Scientist: This site mixes exposed hydrophobic side chains with charged groups and loop backbone, so a binder has to cover greasy patches without stranding their polar neighbours. The target is a flowering-plant protein of the Dim1 family, in the thioredoxin-like superfamily.

Its sequence is: MSYLLPHLHSGWAVDQAILAEEERLVVIRFGHDWDETCMQMDEVLASVAETIKNFAVIYLVDITEVPDFNTMYELYDPSTVMFFFRNKHIMIDLGTGNNNKINWAMKDKQEFIDIVETVYRGARKGRGLVIAPKDYSTKYRY

The starting 92-residue minibinder is: GLTPEEIIAEFKRLAEQLAEIKRLLEKYGAAQFIIAFADRARTHARDEHKFYESIDIDEREARLAEQEIAFLRKQKRLLEERVREAERRARQ

A model of the two together, with the target as the first chain:
Amino acid sequence: MSYLLPHLHSGWAVDQAILAEEERLVVIRFGHDWDETCMQMDEVLASVAETIKNFAVIYLVDITEVPDFNTMYELYDPSTVMFFFRNKHIMIDLGTGNNNKINWAMKDKQEFIDIVETVYRGARKGRGLVIAPKDYSTKYRY
Amino acid sequence: GLTPEEIIAEFKRLAEQLAEIKRLLEKYGAAQFIIAFADRARTHARDEHKFYESIDIDEREARLAEQEIAFLRKQKRLLEERVREAERRARQ
């Protein structure tokens, strides 16, 4: 499914993609296409891309090819999804204690759509941090 | 924890510090993506200063603001290291 999504191949390309969107959320998955967690996340991302296209755009970034952001965004998890709007990283309180990213493979398409919509509405109001519509602190109890 | 007054002041201070960091990175010829990082952090701090100045900060908002401040402080420290690195390279 990763092959259905656009890839960014340099730090410059990532910065340009973030700057290019005045009205849409930029969603970036950092990781590797061959990683099992990324493959699961990318399946959901590819499945929702058309549904959210009016308020979000999704890009994939390989963190070995583009190591530029690794230290600054602490890209040490197999899969990281981050949100950007109008040249800002938008933080999201997921209940996990990590407000900077989604660092697991979210399997429910509608839950991901709800997160994107919530982040989009908050970011348009000028917020740098939004509260997720669901508490994900229990995800570690399966 | 930080009081509402301290939260508002800290976002303003961070915005000013990150603007200066951006200026220094530009002065010393740092890579464009690092300058873009600094500008992104500065924009975040500036916008949050404006936002929190406009509301009554309750306990929940204060906890969220403190998390943002901690994140921005970490980014600032990392960017300060990049300023020092760029300065050293510019003097060689």

Colleague: The binder meets the site with helices 2 and 3. No experiments stand behind these structures or binding outcomes; all are predictions.

Scientist: The first candidate is Y52W/E68D. Binder Y52, on helix 2, grazes target R127, while E68, on helix 3, rests against target M91 and L129. How would the pair change engagement?

Colleague: It greatly weakens predicted engagement. W52 has no stable contact, and the aspartate keeps target M91 but loses L129. Shorter reach may matter, though either substitution could be responsible.

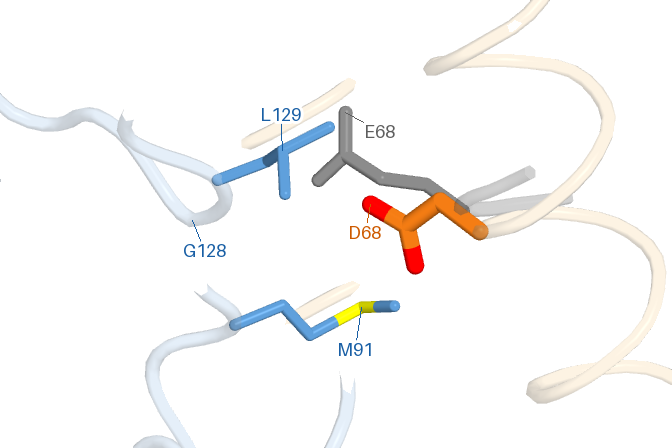
E68D beside target M91, G128 and L129, with the old side chain gray, the new one orange and target residues blue. Each close-up shows one of several predicted models, with close polar atoms joined by dashes; the text counts only contacts that most of the models share.

Scientist: Take D39L/T43D/E68K. On helix 2, D39 hydrogen-bonds to target N87 and T43 touches target K88; E68 lies on target M91 and L129. Hypothetically, would binding be worse or better?

Colleague: Far worse, as modelled. L39 loses the hydrogen bond, D43 only brushes target N87, and K68 keeps both packing partners. Binder R40 and E48 also lose hydrogen bonds, suggesting a disrupted polar network.

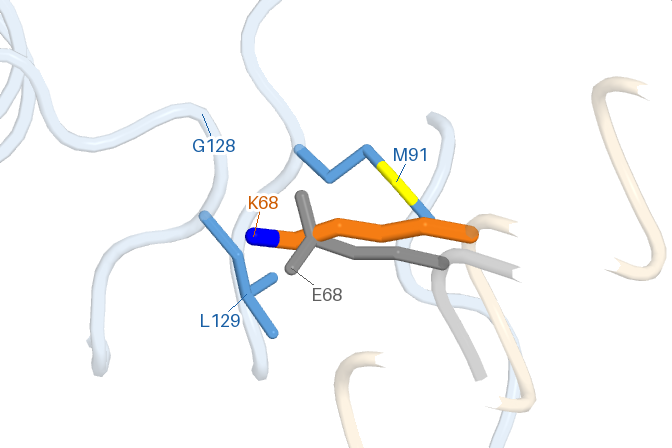
E68K with target M91, G128 and L129.

Scientist: Binder F51, on helix 2, leans on target R127. Would F51N be preferred over the running best?

Colleague: Yes, it is predicted to bind better and becomes the running best. N51 only skims target K125 and R127, but binder E48 gains packing and a salt bridge with that arginine. The benefit may come through this neighbour.

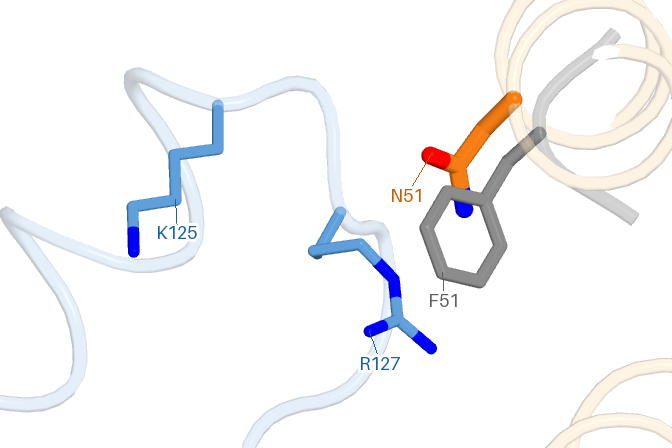
F51N with target K125 and R127.

Scientist: Besides pairing with target R127, binder E48 hydrogen-bonds to the backbone of target G128. Predict the outcome of E48Q on complex formation.

Colleague: It is predicted to be about unaffected, so the running best stands. Q48 sits loosely by target G126, R127 and G128, while binder R40 gains contacts and H44 loses some. The charge at 48 seems dispensable.

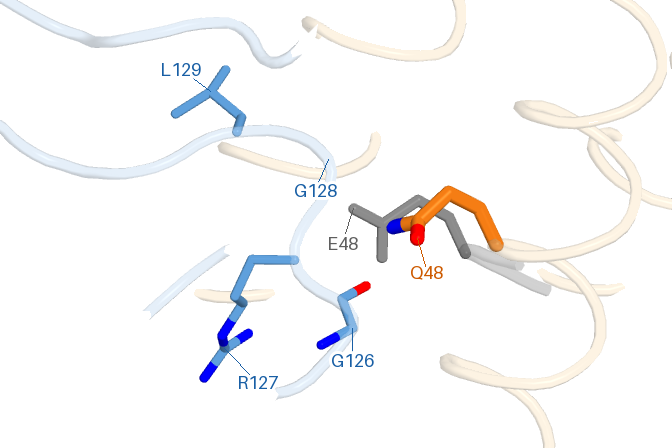
E48Q with target G126, R127, G128 and L129.

Scientist: On helix 2, F33 contacts target D68 and I34 grazes target M72; D56, in a binder loop, has no lasting partner. How would F33I/I34V/D56E change engagement?

Colleague: It strengthens predicted engagement, and all three substitutions carry forward. I33 settles against target G11, D15 and F69, while V34 and E56 make no steady contact. Isoleucine may fit this helical surface better, but its contribution is not isolated.

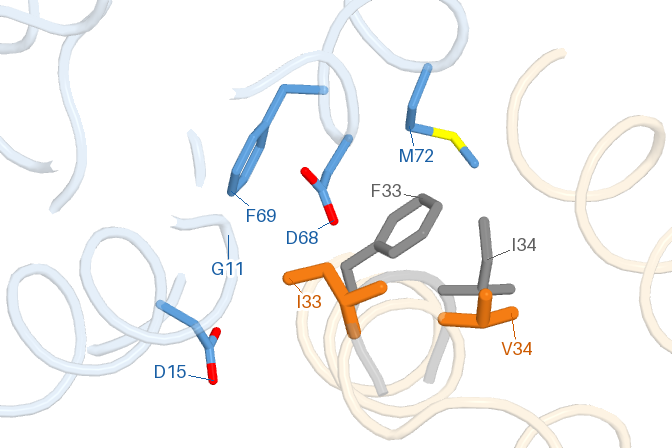
F33I/I34V with target G11, D15, D68, F69 and M72.

Scientist: Binder F71, on helix 3, nestles against target H89, M91 and N100. Would F71Y make binding worse or better?

Colleague: Far worse, by prediction. Y71 hydrogen-bonds to target H89 and keeps the other two partners, but binder I33 and R40 lose some packing. Accommodating the hydroxyl may shift the binder, costing more than the new bond repays.

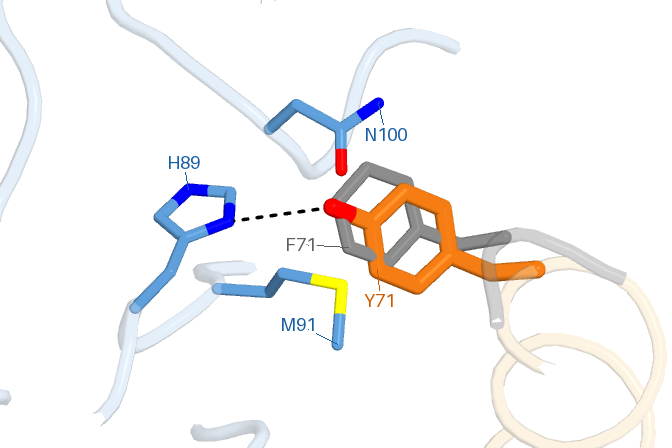
F71Y with target H89, M91 and N100.

Scientist: Binder N51 now hydrogen-bonds to the backbone of target G126 and touches R127. Would the reversal N51F be preferred over the running best?

Colleague: No; neither is expected to bind better, so N51 stays. F51 lies against target R127 without the backbone bond. Asparagine's earlier advantage apparently depends on the surrounding sequence.

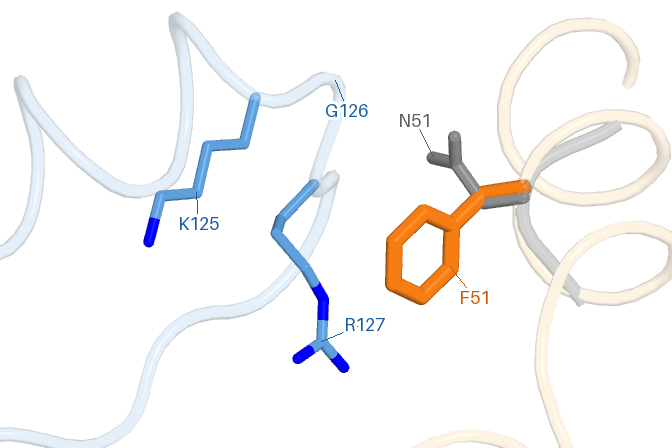
N51F with target K125, G126 and R127.

Scientist: Binder E48 packs along target R127 and G128, with a salt bridge to R127 and backbone hydrogen bonds to G128 and L129. Binder N51 still meets target G126 and R127. What is the prediction for E48M/N51F?

Colleague: Complex formation is predicted to be favoured, making this the running best. M48 covers target R127 and G128, and F51 covers target G126 and R127. Since N51F alone is neutral, methionine appears to supply the gain, at least alongside phenylalanine. It may cover the loop without the cost of stripping water from a carboxylate.

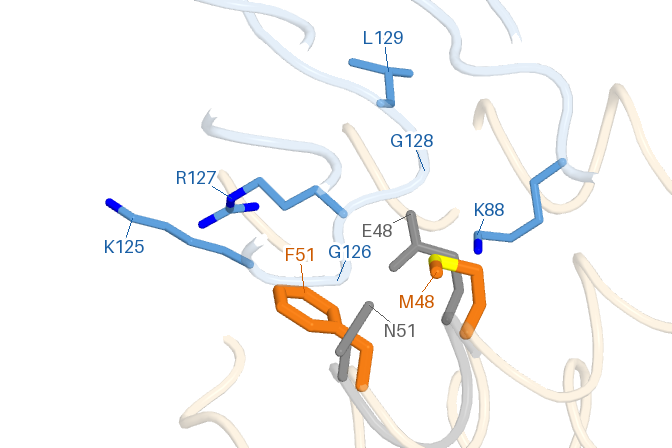
E48M/N51F with target K88 and the stretch from K125 to L129.

Scientist: Binder R40, on helix 2, forms a salt bridge with target D15, hydrogen-bonds to N87, and lies against I18, F84 and N87. Binder F71 meets target H89, M91 and N100. How would R40A/F71K change engagement?

Colleague: It sharply weakens predicted engagement, and no reliable bound arrangement emerges. Alanine cannot span arginine's contacts, and lysine puts charge where a ring sat; either could explain the loss.

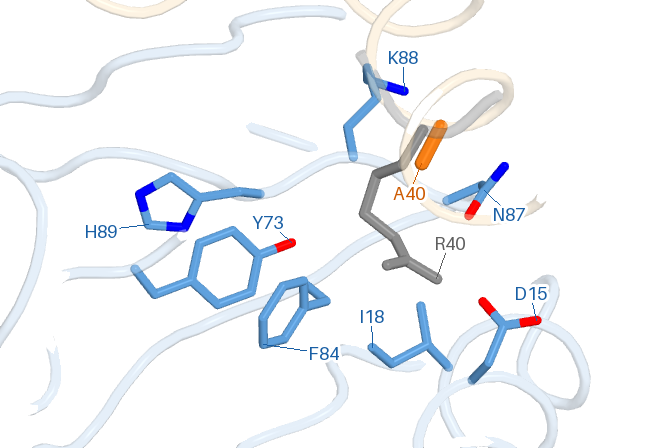
R40A laid onto the earlier design's pose, near target D15, I18, F84 and N87.

Scientist: Binder L79, on helix 3, touches just target M72. Hypothetically, would L79N make binding worse or better?

Colleague: Far worse in the prediction, with the binder's placement uncertain. Asparagine is close to leucine in size but polar, so the target's methionine probably needs a hydrophobic partner here.

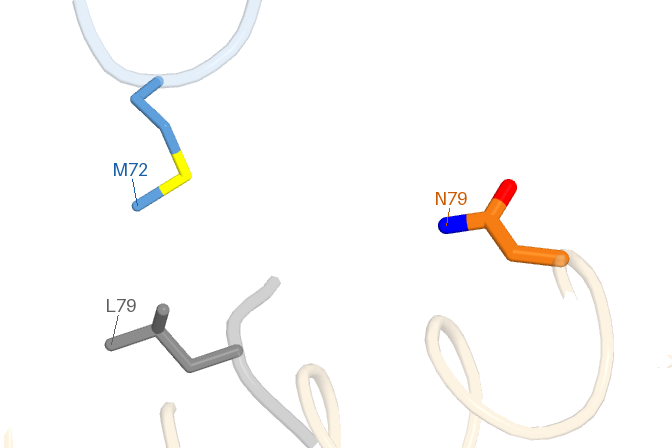
L79N laid onto the earlier design's pose, beside target M72.

Scientist: Binder R40 reaches target D15, I18, F84 and N87, whereas R60, on helix 3, hardly meets target I131. Would R40Q/R60Q be preferred?

Colleague: No, the running best is predicted to bind better. Q40 hydrogen-bonds to target Y73 and touches N87, but lacks the salt bridge and wider packing. Q60 remains peripheral, so position 40 is the likelier cause, though the pair cannot prove it.

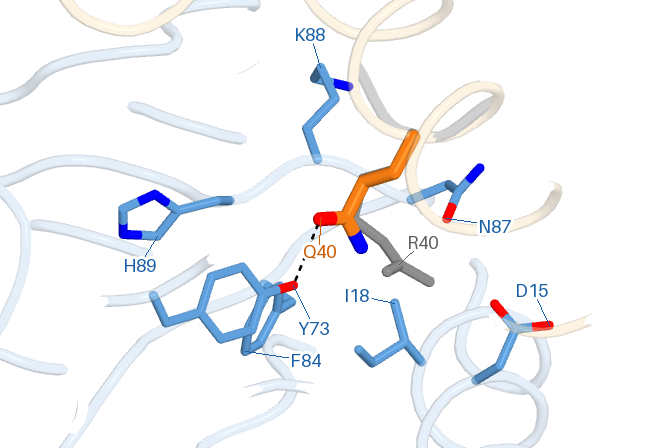
R40Q with target D15, I18, Y73, F84 and N87.

Scientist: R40Y/F51D replaces that same arginine and the binder's ring over target G126 and R127. Predict its effect on complex formation.

Colleague: Formation is predicted to be strongly disfavoured, with no trustworthy structure to inspect. Tyrosine cannot replace the charge pairing with target D15, and aspartate offers little packing surface, so both may contribute.

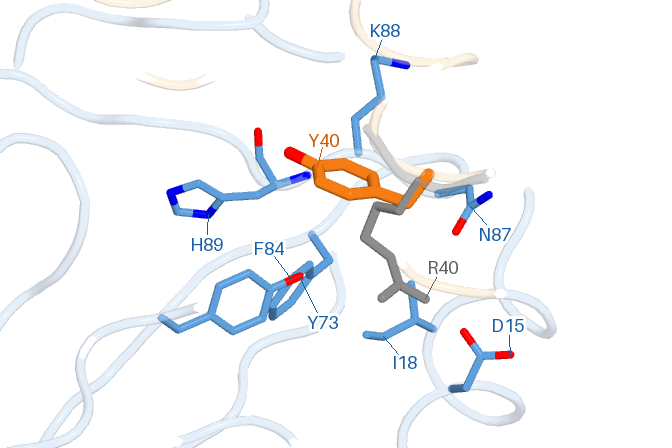
R40Y laid onto the earlier design's pose, near target D15, I18, F84 and N87.

Scientist: Binder F37, on helix 2, sits among target D68, F69, M72 and Y73. How would F37R change engagement?

Colleague: It weakens computed engagement. R37 keeps target F69 and M72 and hydrogen-bonds to the backbone of D68, but loses Y73. A flexible, charged side chain probably suits this largely hydrophobic patch less than a flat ring does.

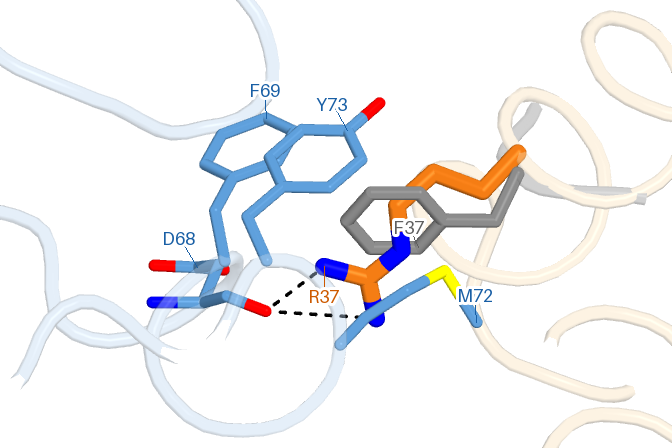
F37R with target D68, F69, M72 and Y73.

Scientist: Along helix 3, R60 grazes target I131, E61 forms a salt bridge with target R127, and Q75 hydrogen-bonds to the backbone of target M72. Would R60M/E61N/Q75M make binding worse or better?

Colleague: Much worse, as computed, and the complex has no dependable geometry. N61 lacks the charge for the salt bridge, and the M75 side chain cannot donate a hydrogen bond. Those are plausible costs, but their shares are unknown.

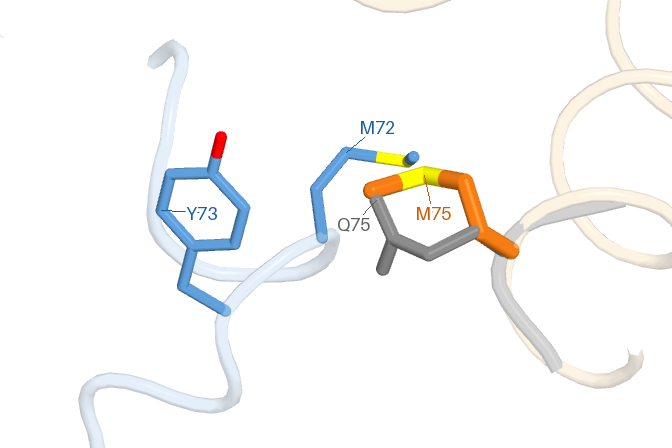
Q75M laid onto the earlier design's pose, beside target M72 and Y73.

Scientist: Binder F37 spans target D68, F69, M72 and Y73, and M48 covers target R127 and G128. Would the F37L/M48R candidate be preferred?

Colleague: No, the running best is expected to bind far better. L37 reaches only target F69 and M72. R48 touches target G128 and hydrogen-bonds to the backbone of G126, but leaves R127. Reduced packing and repulsion between the arginines could both contribute.

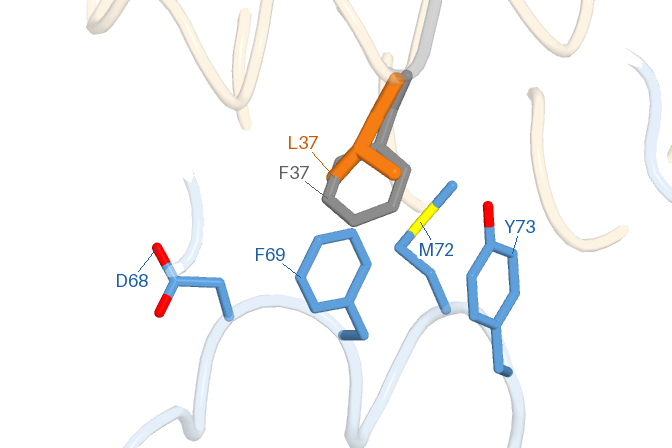
F37L with target D68, F69, M72 and Y73.

Scientist: On helix 2, T43 skims target R86, N87 and K88, and D47 forms a salt bridge with that lysine. Binder Q75 bonds to the backbone of target M72. Predict the outcome of T43R/D47R/Q75M.

Colleague: Complex formation is predicted to be heavily disfavoured, with no convincing placement. Adding two arginines beside a positive loop probably turns attraction into repulsion, although Q75M may also matter.

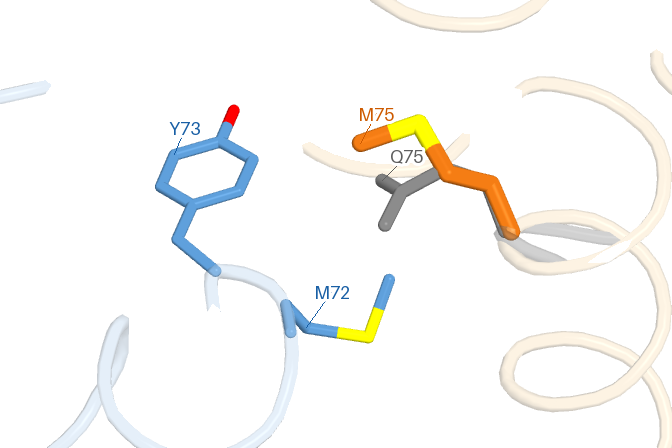
Q75M superimposed on the earlier design's pose, with target M72 and Y73.

Scientist: Binder F51 rests on target G126 and R127, and F71 on target H89, M91 and N100. How would F51D/F71N change engagement?

Colleague: It greatly weakens modelled engagement. D51 gains a salt bridge with target R127, but N71 scarcely reaches target M91 and N100. The new charge pair apparently cannot compensate for the lost packing.

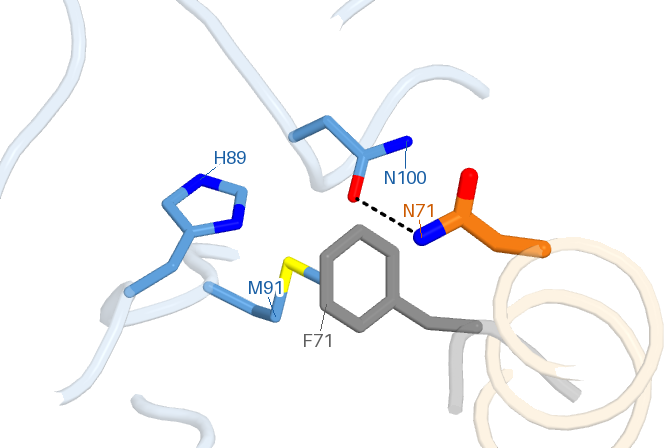
F71N with target H89, M91 and N100.

Scientist: Binder F37 occupies the patch around target F69, F51 covers target G126 and R127, and E61 pairs with that arginine. Hypothetically, would F37Y/F51Y/E61Y make binding worse or better?

Colleague: Worse, by prediction. Y37 hydrogen-bonds to the backbone of target M72 but loses D68 and F69. Y51 and Y61 both hydrogen-bond to target R127. These bonds seem not to repay the missing packing and salt bridge.

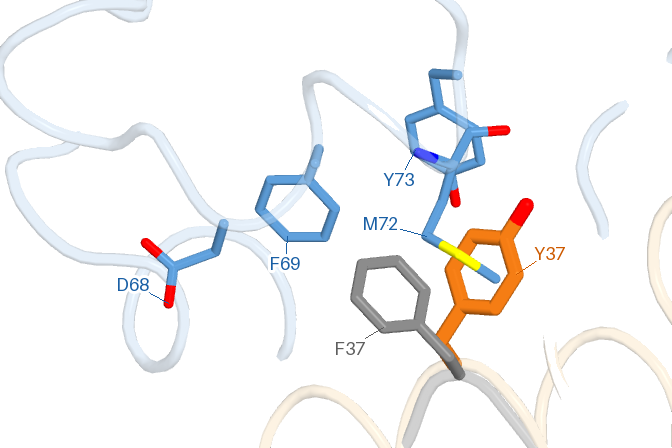
F37Y with target D68, F69, M72 and Y73.

Scientist: Which design is best overall?

Colleague: The one carrying F33I/I34V/E48M/D56E, with position 51 back to phenylalanine. It is predicted to bind far better than the start, and its interface is modelled with confidence.

Its sequence is: GLTPEEIIAEFKRLAEQLAEIKRLLEKYGAAQIVIAFADRARTHARDMHKFYESIEIDEREARLAEQEIAFLRKQKRLLEERVREAERRARQ

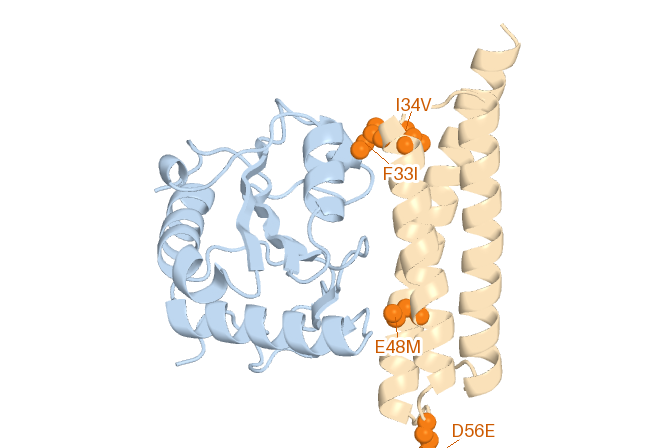
The final complex, with the target pale blue, the binder pale orange and side chains that differ from the start as orange spheres.

Scientist: What does this target want from a binder?

Colleague: The predictions favour hydrophobic contacts from both helices: F37 against target F69, M72 and Y73; F71 against target H89, M91 and N100; and L79 against target M72. Single substitutions support each. They also favour methionine at binder 48, over target R127 and G128. Binder 51 accepts phenylalanine or asparagine depending on context, and I33 has support only as part of a group.

Around that packing, they favour complementary charges: R40 for target D15, D47 for target K88, and E61 for target R127, with hydrogen bonds from binder D39 and Q75. That evidence comes from combined substitutions, so each role is less certain. They argue against arginine at binder 37, a hydroxyl at 71, a polar amide at 79 and, more tentatively, positive charge facing target K88. Above all, they discourage giving up snug hydrophobic packing for an extra hydrogen bond.